The target is a bacterial tetratricopeptide repeat protein. Its binding site is a mostly helical surface, where leucine, alanine, valine and tyrosine side chains lie among several arginines.

Target sequence: MTRIGQTRMLLHGGDREEARNRFGELWQRLAVDGAPLHRCTLAHYMADAQDDPYDELAWDLRALTAAEGSEGRGDAALRALYPSLHLNLAADYVKLRRPDAARVHLDRARAASHALHDDGYGNGVRAAIARLTERLGTQ

The starting design is a 91-residue minibinder: MEDEEILKELKELFNQAMEEYESKAFSSREEFIEYMVEKIEKSNYDVDELDDAFFAYIDSLFKGDVSEDAYVVATIVMAAFARLKERLKRR

Predicted structure:
Amino acid sequence: MTRIGQTRMLLHGGDREEARNRFGELWQRLAVDGAPLHRCTLAHYMADAQDDPYDELAWDLRALTAAEGSEGRGDAALRALYPSLHLNLAADYVKLRRPDAARVHLDRARAASHALHDDGYGNGVRAAIARLTERLGTQ
Amino acid sequence: MEDEEILKELKELFNQAMEEYESKAFSSREEFIEYMVEKIEKSNYDVDELDDAFFAYIDSLFKGDVSEDAYVVATIVMAAFARLKERLKRR
């Protein structure tokens, strides 16, 4: 986590290419023996570092796959991330002008929202789901 | 045609794209996208129908174990669909 945090500081400083290089090195290590939560978190930060929306989508797909790859473990921490993982994919598909795909993931984010806590993070994710739902005209 | 035939076409299309990516036959991402545009255009199916089925295929594919190359190739094929749809809109 410390190295992920240091690389995130590069992203805030505007060194997006260096952040991508450092995240890529970390990803190679985590792909071998990384915990699903760490792989999911890193893939999400890598998605945020991308300039190309197709690359952003690919990294958000990696984040979701990392979380779902532990489906037999029943990890409560990972289940709490499902709303934001699907929300991120929905937002990606909106950027790519694929509203039907966006609606599928938005519906999944909404269905998983019961796993969110009543705190600042959870309320923020609920609000974002509601805003994107209104934008797409989906219930 | 039939949903089974469309899915078979998509699986073949994706597998061909994976083989080409492995062989590194293309000099650029742009050249690879254009190759896939030509492949999609020559199919007997409507582009929107293929694109919708491709999304469903990709959604299902990434619920399992996939190689890292599959994420890249999926974006190439998605870009090809977008490009072809834009070109047909201009006719």
């Amino acid at each position: 986590m410390t190295r992920i945090g240091q690389t995130r500081m590069l992203l805030h400083g505007g060194d997006r290419e260096e952040a991508r290089n450092r995240f890529g090195e970390l990803w190679q290590r985590l792909a071998v023996d990384g915990a699903p939560l760490h792989r999911c978190t890193l893939a999400h930060y890598m998605a945020d570092a991308q300039d190309d929306p197709y690359d952003e989508l690919a990294w958000d797909l990696r984040a979701l796959t990392a979380a779902e790859g532990s489906e037999g473990r029943g990890d409560a921490a990972l289940r709490a991330l499902y709303p934001s993982l699907h929300l991120n994919l929905a937002a990606d598909y909106v950027k790519l002008r694929r509203p039907d795909a966006a609606r599928v993931h938005l519906d999944r984010a909404r269905a998983a929202s019961h796993a969110l806590h009543d705190d600042g993070y959870g309320n923020g994710v609920r609000a974002a789901i509601a805003r994107l739902t209104e934008r797409l005209g989906t219930q | 045609m039939e949903d089974e035939e469309i899915l078979k076409e998509l699986k073949e299309l994706f597998n061909q794209a994976m083989e080409e990516y492995e062989s590194k036959a293309f000099s650029s991402r742009e050249e690879f996208i254009e190759y896939m545009v030509e492949k999609i255009e020559k199919s007997n199916y409507d582009v929107d129908e293929l694109d919708d089925a491709f999304f469903a295929y990709i959604d299902s594919l990434f619920k399992g174990d996939v190689s890292e190359d599959a994420y890249v190739v999926a974006t190439i094929v998605m870009a090809a669909f977008a490009r072809l749809k834009e070109r047909l809109k201009r006719r």

All structures and outcomes here are computed predictions, and no binding has been measured.

The binder meets the target with its third and fourth helices. Each step mutates the working design, meaning the best design so far.

We begin with Tyr71 to Phe and Val72 to Thr, in the binder's fourth helix. If both were made, binding would probably be improved. Tyr71 rests against target Leu61 and Arg62 and hydrogen bonds to Thr65. Phenylalanine, lacking the hydroxyl, simply packs against these residues. Position 72 only grazes target Arg62 with either side chain. Neither mutation can take the credit alone, and both are carried forward.

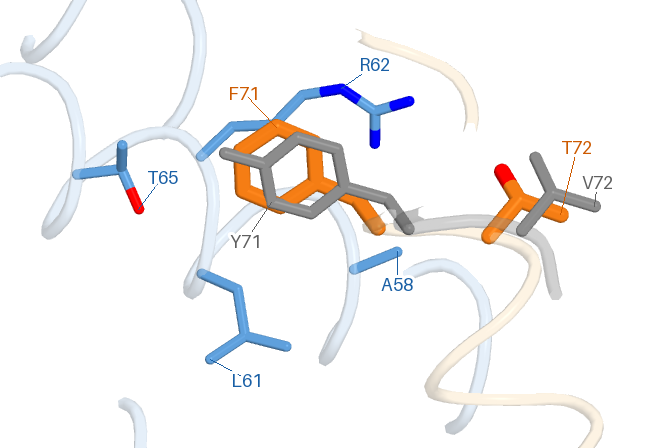
Tyr71 to Phe and Val72 to Thr, with old side chains in gray, new ones in orange, and target Ala58, Leu61, Arg62 and Thr65 in blue. Here and below, any dashes link polar atoms that lie close in one sampled model; the text follows the consensus of the predictions, so the two can differ.

The variant with Glu68 to Asp and Ala79 to Ser is predicted to be a far weaker binder than the working design. Both positions lie in the fourth helix. The shorter aspartate keeps the hydrogen bond to target Trp27 and the salt bridge to Arg62, while serine, like alanine, sits against target Tyr54. Binder Met78 loses its contact with target Tyr93. A hydroxyl may suit position 79 poorly, but the two effects cannot be separated.

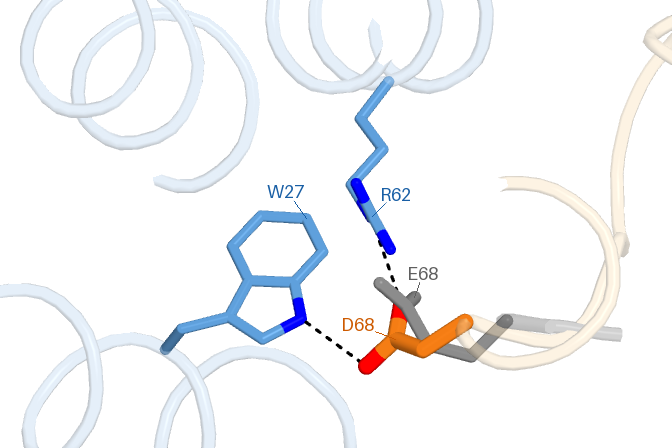
Glu68 to Asp beside target Trp27 and Arg62.

What is modeled next is Leu10 to Ala, and it appears to enhance binding. Neither side chain makes lasting contact with the target from this position in the first helix, so the interface does not explain the gain. Ala10 joins the working design.

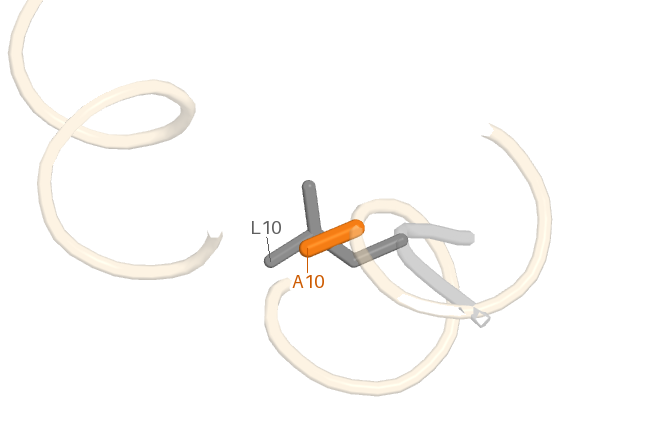
Leu10 to Ala, with no target residue near enough to show.

With Ile58 to Val and Glu68 to Asp in place, predicted binding is weaker than for the working design. Position 58, in the third helix, has no persistent target contact before or after. Asp68 again keeps its polar links to target Trp27 and Arg62, but here it lacks glutamate's packing against the tryptophan. Either mutation could be responsible.

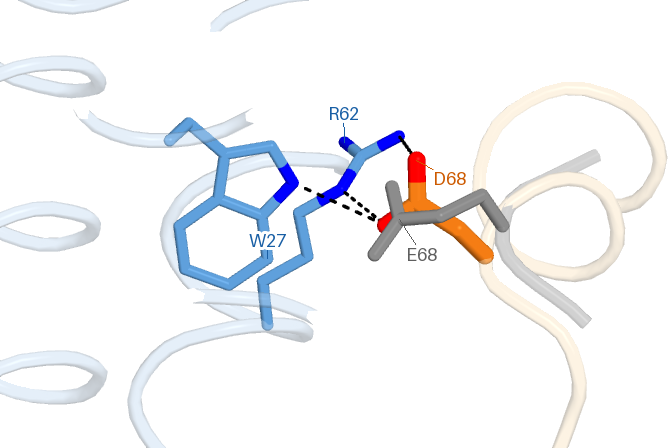
Glu68 to Asp, with target Trp27 and Arg62.

With Met78 to Leu in place, computed binding rises. In the fourth helix, methionine lies against target Leu57 and Tyr93. Leucine instead packs against target Arg98, with a backbone hydrogen bond to the same residue. The branched, less flexible side chain may fit well along the arginine's hydrocarbon stem. Leu78 is kept.

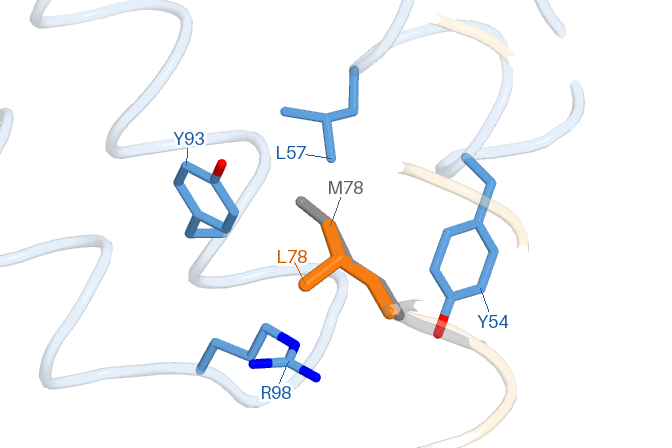
Met78 to Leu among target Tyr54, Leu57, Tyr93 and Arg98.

This step takes Ile58 to Val alone, and in silico its affinity declines. Isoleucine now brushes target Tyr93, and valine, a carbon smaller, loses that touch. So light a contact explains little, and packing within the binder may matter too. Valine could therefore account for the earlier loss alongside Asp68.

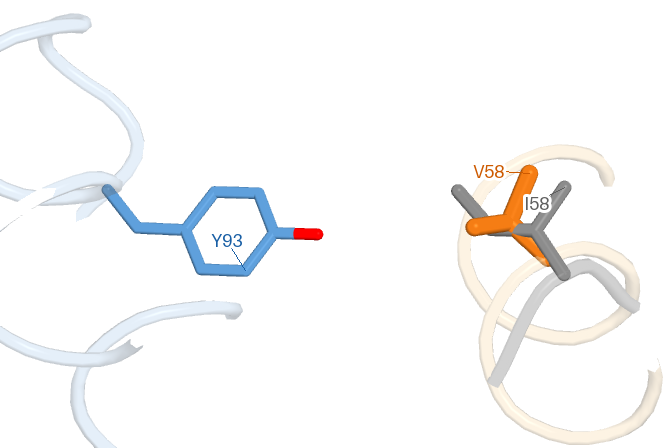
Ile58 to Val near target Tyr93.

If Asp51 to Glu and Ala82 to Lys were made, binding would probably be severely compromised. Asp51, in the third helix, forms a salt bridge with target Arg98, and Ala82, in the fourth, lightly touches target Tyr54 and Arg98. The variant cannot be placed reliably on the target, so its contacts are unknown and neither mutation can be singled out.

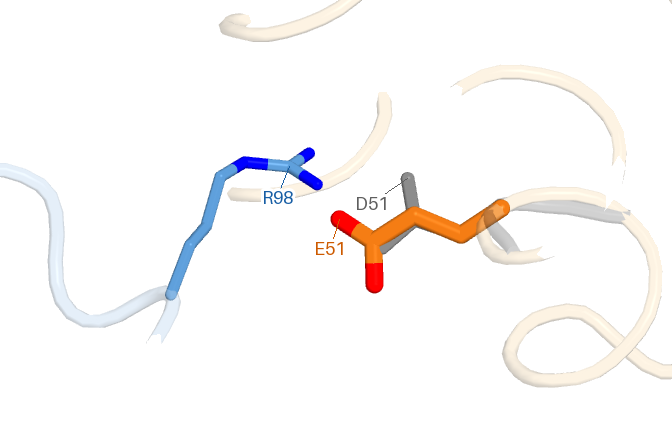
Asp51 to Glu near target Arg98, with the variant laid onto the earlier design's pose.

The Asp51 to Tyr variant is predicted to be a much weaker binder than the working design. No dependable binding arrangement emerges. Tyrosine removes the charge that pairs with target Arg98 and adds a bulky ring, and either change could be costly.

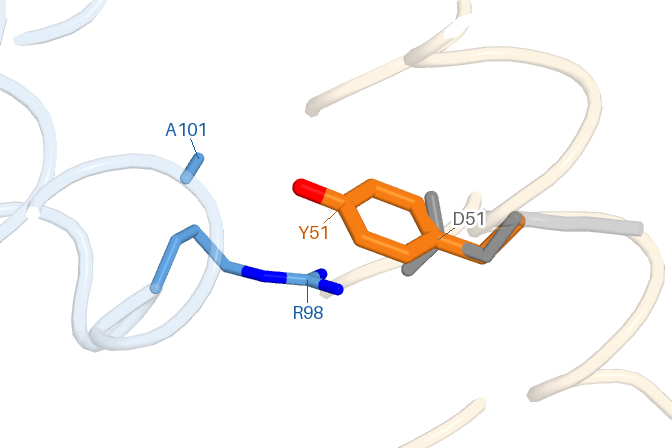
Asp51 to Tyr beside target Arg98 and Ala101.

What is modeled in this step is Tyr45 to Ala, and it appears to leave binding unaffected. This binder loop position has no sustained target contact with either residue, which may be why the ring is dispensable. The working design keeps Tyr45.

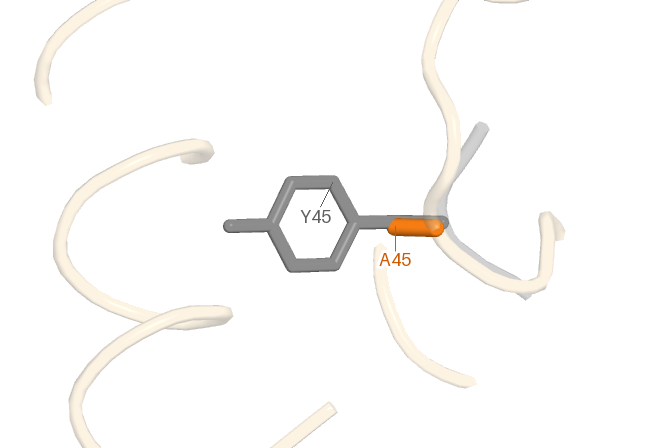
Tyr45 to Ala, with no target residue close enough to draw.

With Asp51 to Glu in place by itself, predicted binding is far weaker than for the working design. The complex again becomes uncertain, so Lys82 is not needed for a loss of this size. Glutamate keeps the negative charge but is one methylene longer, which suggests that the pairing with target Arg98 depends on aspartate's short reach.

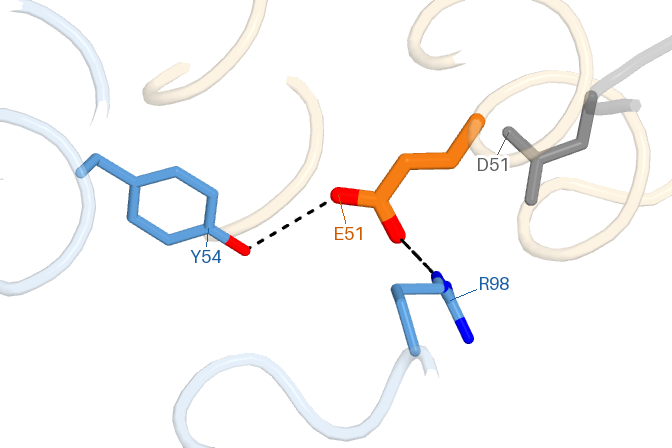
Asp51 to Glu, with target Tyr54 and Arg98.

With Phe71 to Tyr in place, computed binding stays level. The restored hydroxyl hydrogen bonds to target Thr65, and the ring adds target Ala58 to its neighbors. Meanwhile binder Phe62 trades its backbone hydrogen bond to Thr65 for packing. Either ring seems to serve, so the gain in the first step may owe something to Thr72, though the surrounding sequence has since changed. Phe71 stays.

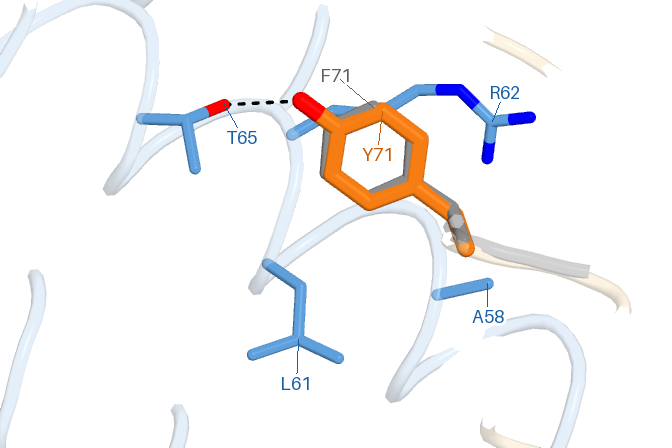
Phe71 to Tyr among target Ala58, Leu61, Arg62 and Thr65.

In silico, the affinity of the Phe62 to Tyr variant declines relative to the working design. Phe62, in the third helix, lies against target Leu61 and has a backbone hydrogen bond to Thr65. Tyrosine instead meets target Leu64, Thr65 and Glu68 and hydrogen bonds to Arg108. Other contacts form elsewhere, but the binder's own Glu68 loses its salt bridge to target Arg62. The hydroxyl may draw the ring away from a better hydrophobic seat.

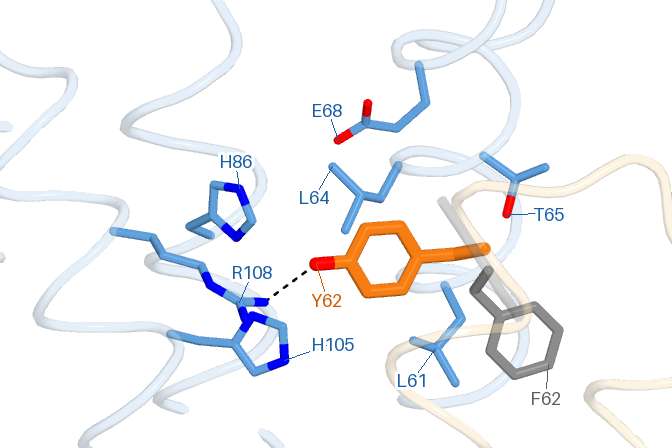
Phe62 to Tyr, with target residues including Leu61, Leu64, Thr65, Glu68 and Arg108.

If the binder's Glu68 to Gln mutation were made, binding would probably be compromised. Glutamine preserves the packing and hydrogen bond with target Trp27, but offers target Arg62 only hydrogen bonding in place of a salt bridge. Since the two side chains are similar in size, the missing charge is the likely cause.

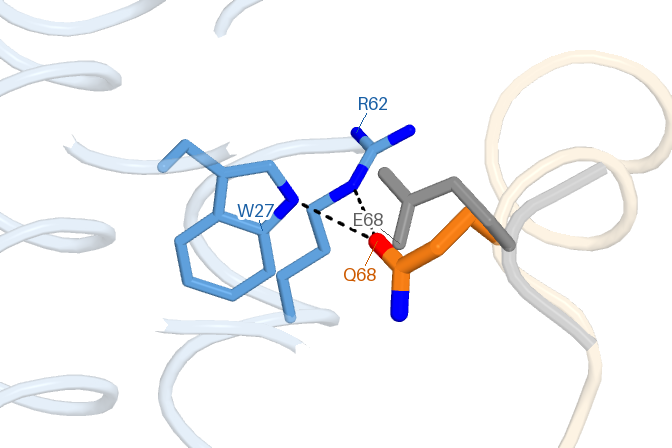
Glu68 to Gln beside target Trp27 and Arg62.

The Asp65 to Ser variant is predicted to bind about as well as the working design. From a binder loop, aspartate hydrogen bonds to the side chain and backbone of target Ser70, whereas serine holds no regular contact. Such bonds between loops may be worth little because water competes for them. Asp65 is retained.

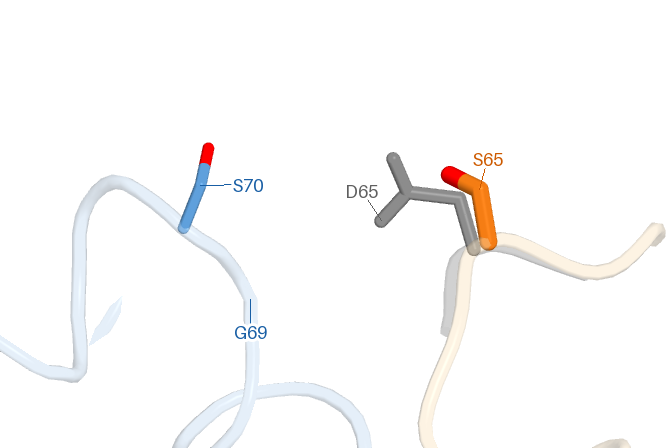
Asp65 to Ser near target Gly69 and Ser70.

What is modeled here is Asp51 to Phe, and it appears to impair binding greatly. Phenylalanine cannot form the salt bridge to target Arg98, and the binder's placement becomes unreliable. Like glutamate and tyrosine, it is larger than aspartate, so size may matter as well as charge.

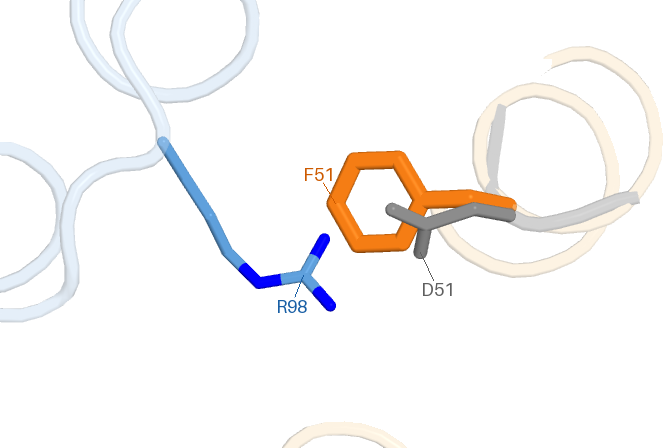
Asp51 to Phe near target Arg98, with the variant overlaid on the earlier design's pose.

With Lys63 to Glu in place, expected binding is about the same as for the working design. Lys63, in the third helix, sits near the like charge of target Arg108 and makes a backbone hydrogen bond to Arg73. Glutamate removes that repulsion but loses the bond, and only skims target Glu68 and Arg108. These effects may cancel, and Lys63 remains.

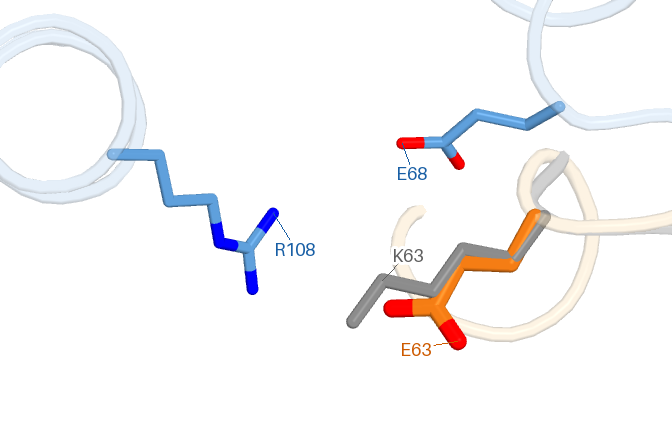
Lys63 to Glu, with target Glu68 and Arg108.

With Ala79 to Val in place, predicted binding falls sharply. Both side chains contact target Tyr54, but with valine, binder Leu78 no longer packs against target Arg98. New salt bridges, from binder Arg29 to target Asp55 and binder Glu86 to target Arg97, do not compensate. The branched side chain may crowd the tyrosine and shift the fourth helix.

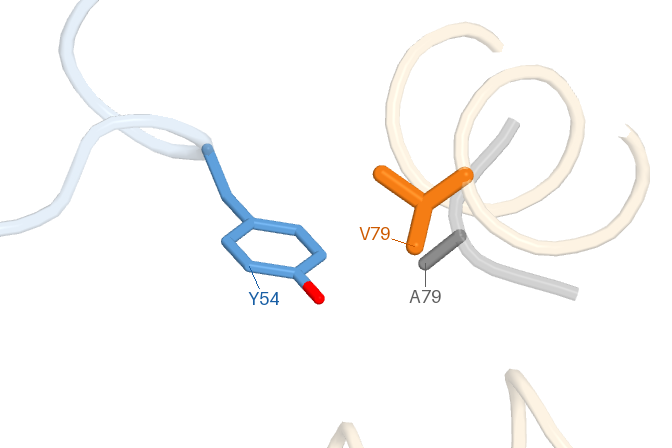
Ala79 to Val against target Tyr54.

The best design overall carries Leu10 to Ala, Tyr71 to Phe, Val72 to Thr and Met78 to Leu. It is predicted to bind far better than the starting design, and its interface is modeled with confidence.

Final sequence: MEDEEILKEAKELFNQAMEEYESKAFSSREEFIEYMVEKIEKSNYDVDELDDAFFAYIDSLFKGDVSEDAFTVATIVLAAFARLKERLKRR

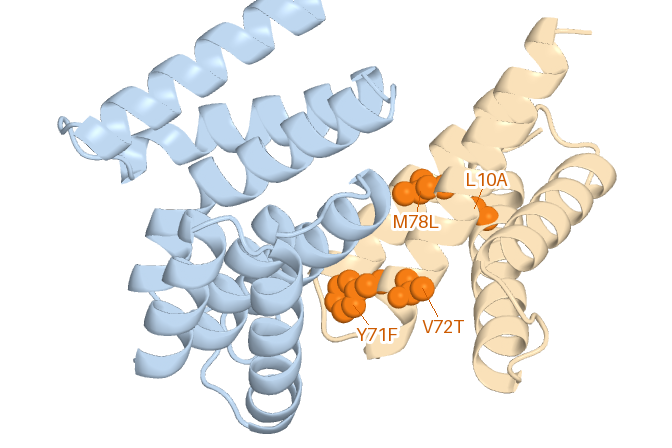
The final complex, with the target in pale blue, the binder in pale orange, and side chains that differ from the start as orange spheres.

For this target, the predictions favor a largely hydrophobic binder face with acids placed to meet the arginines. They prefer a short aspartate at binder position 51 for target Arg98, and a glutamate at 68 for target Arg62 and Trp27. For packing, they favor phenylalanine at 62, phenylalanine or tyrosine at 71, leucine at 78 and a small alanine at 79, with isoleucine retained at 58. Alanine at 10 also helps, for reasons the contacts do not reveal. Binder Phe55 and Thr75 add packing and Asp59 pairs with target Arg108, although none of these three is tested by mutation.

The predictions argue against larger residues at 51, a neutral amide at 68, tyrosine at 62, and valine at 58 or 79. New polar contacts appear to be a poor trade when they come at the cost of existing packing or salt bridges.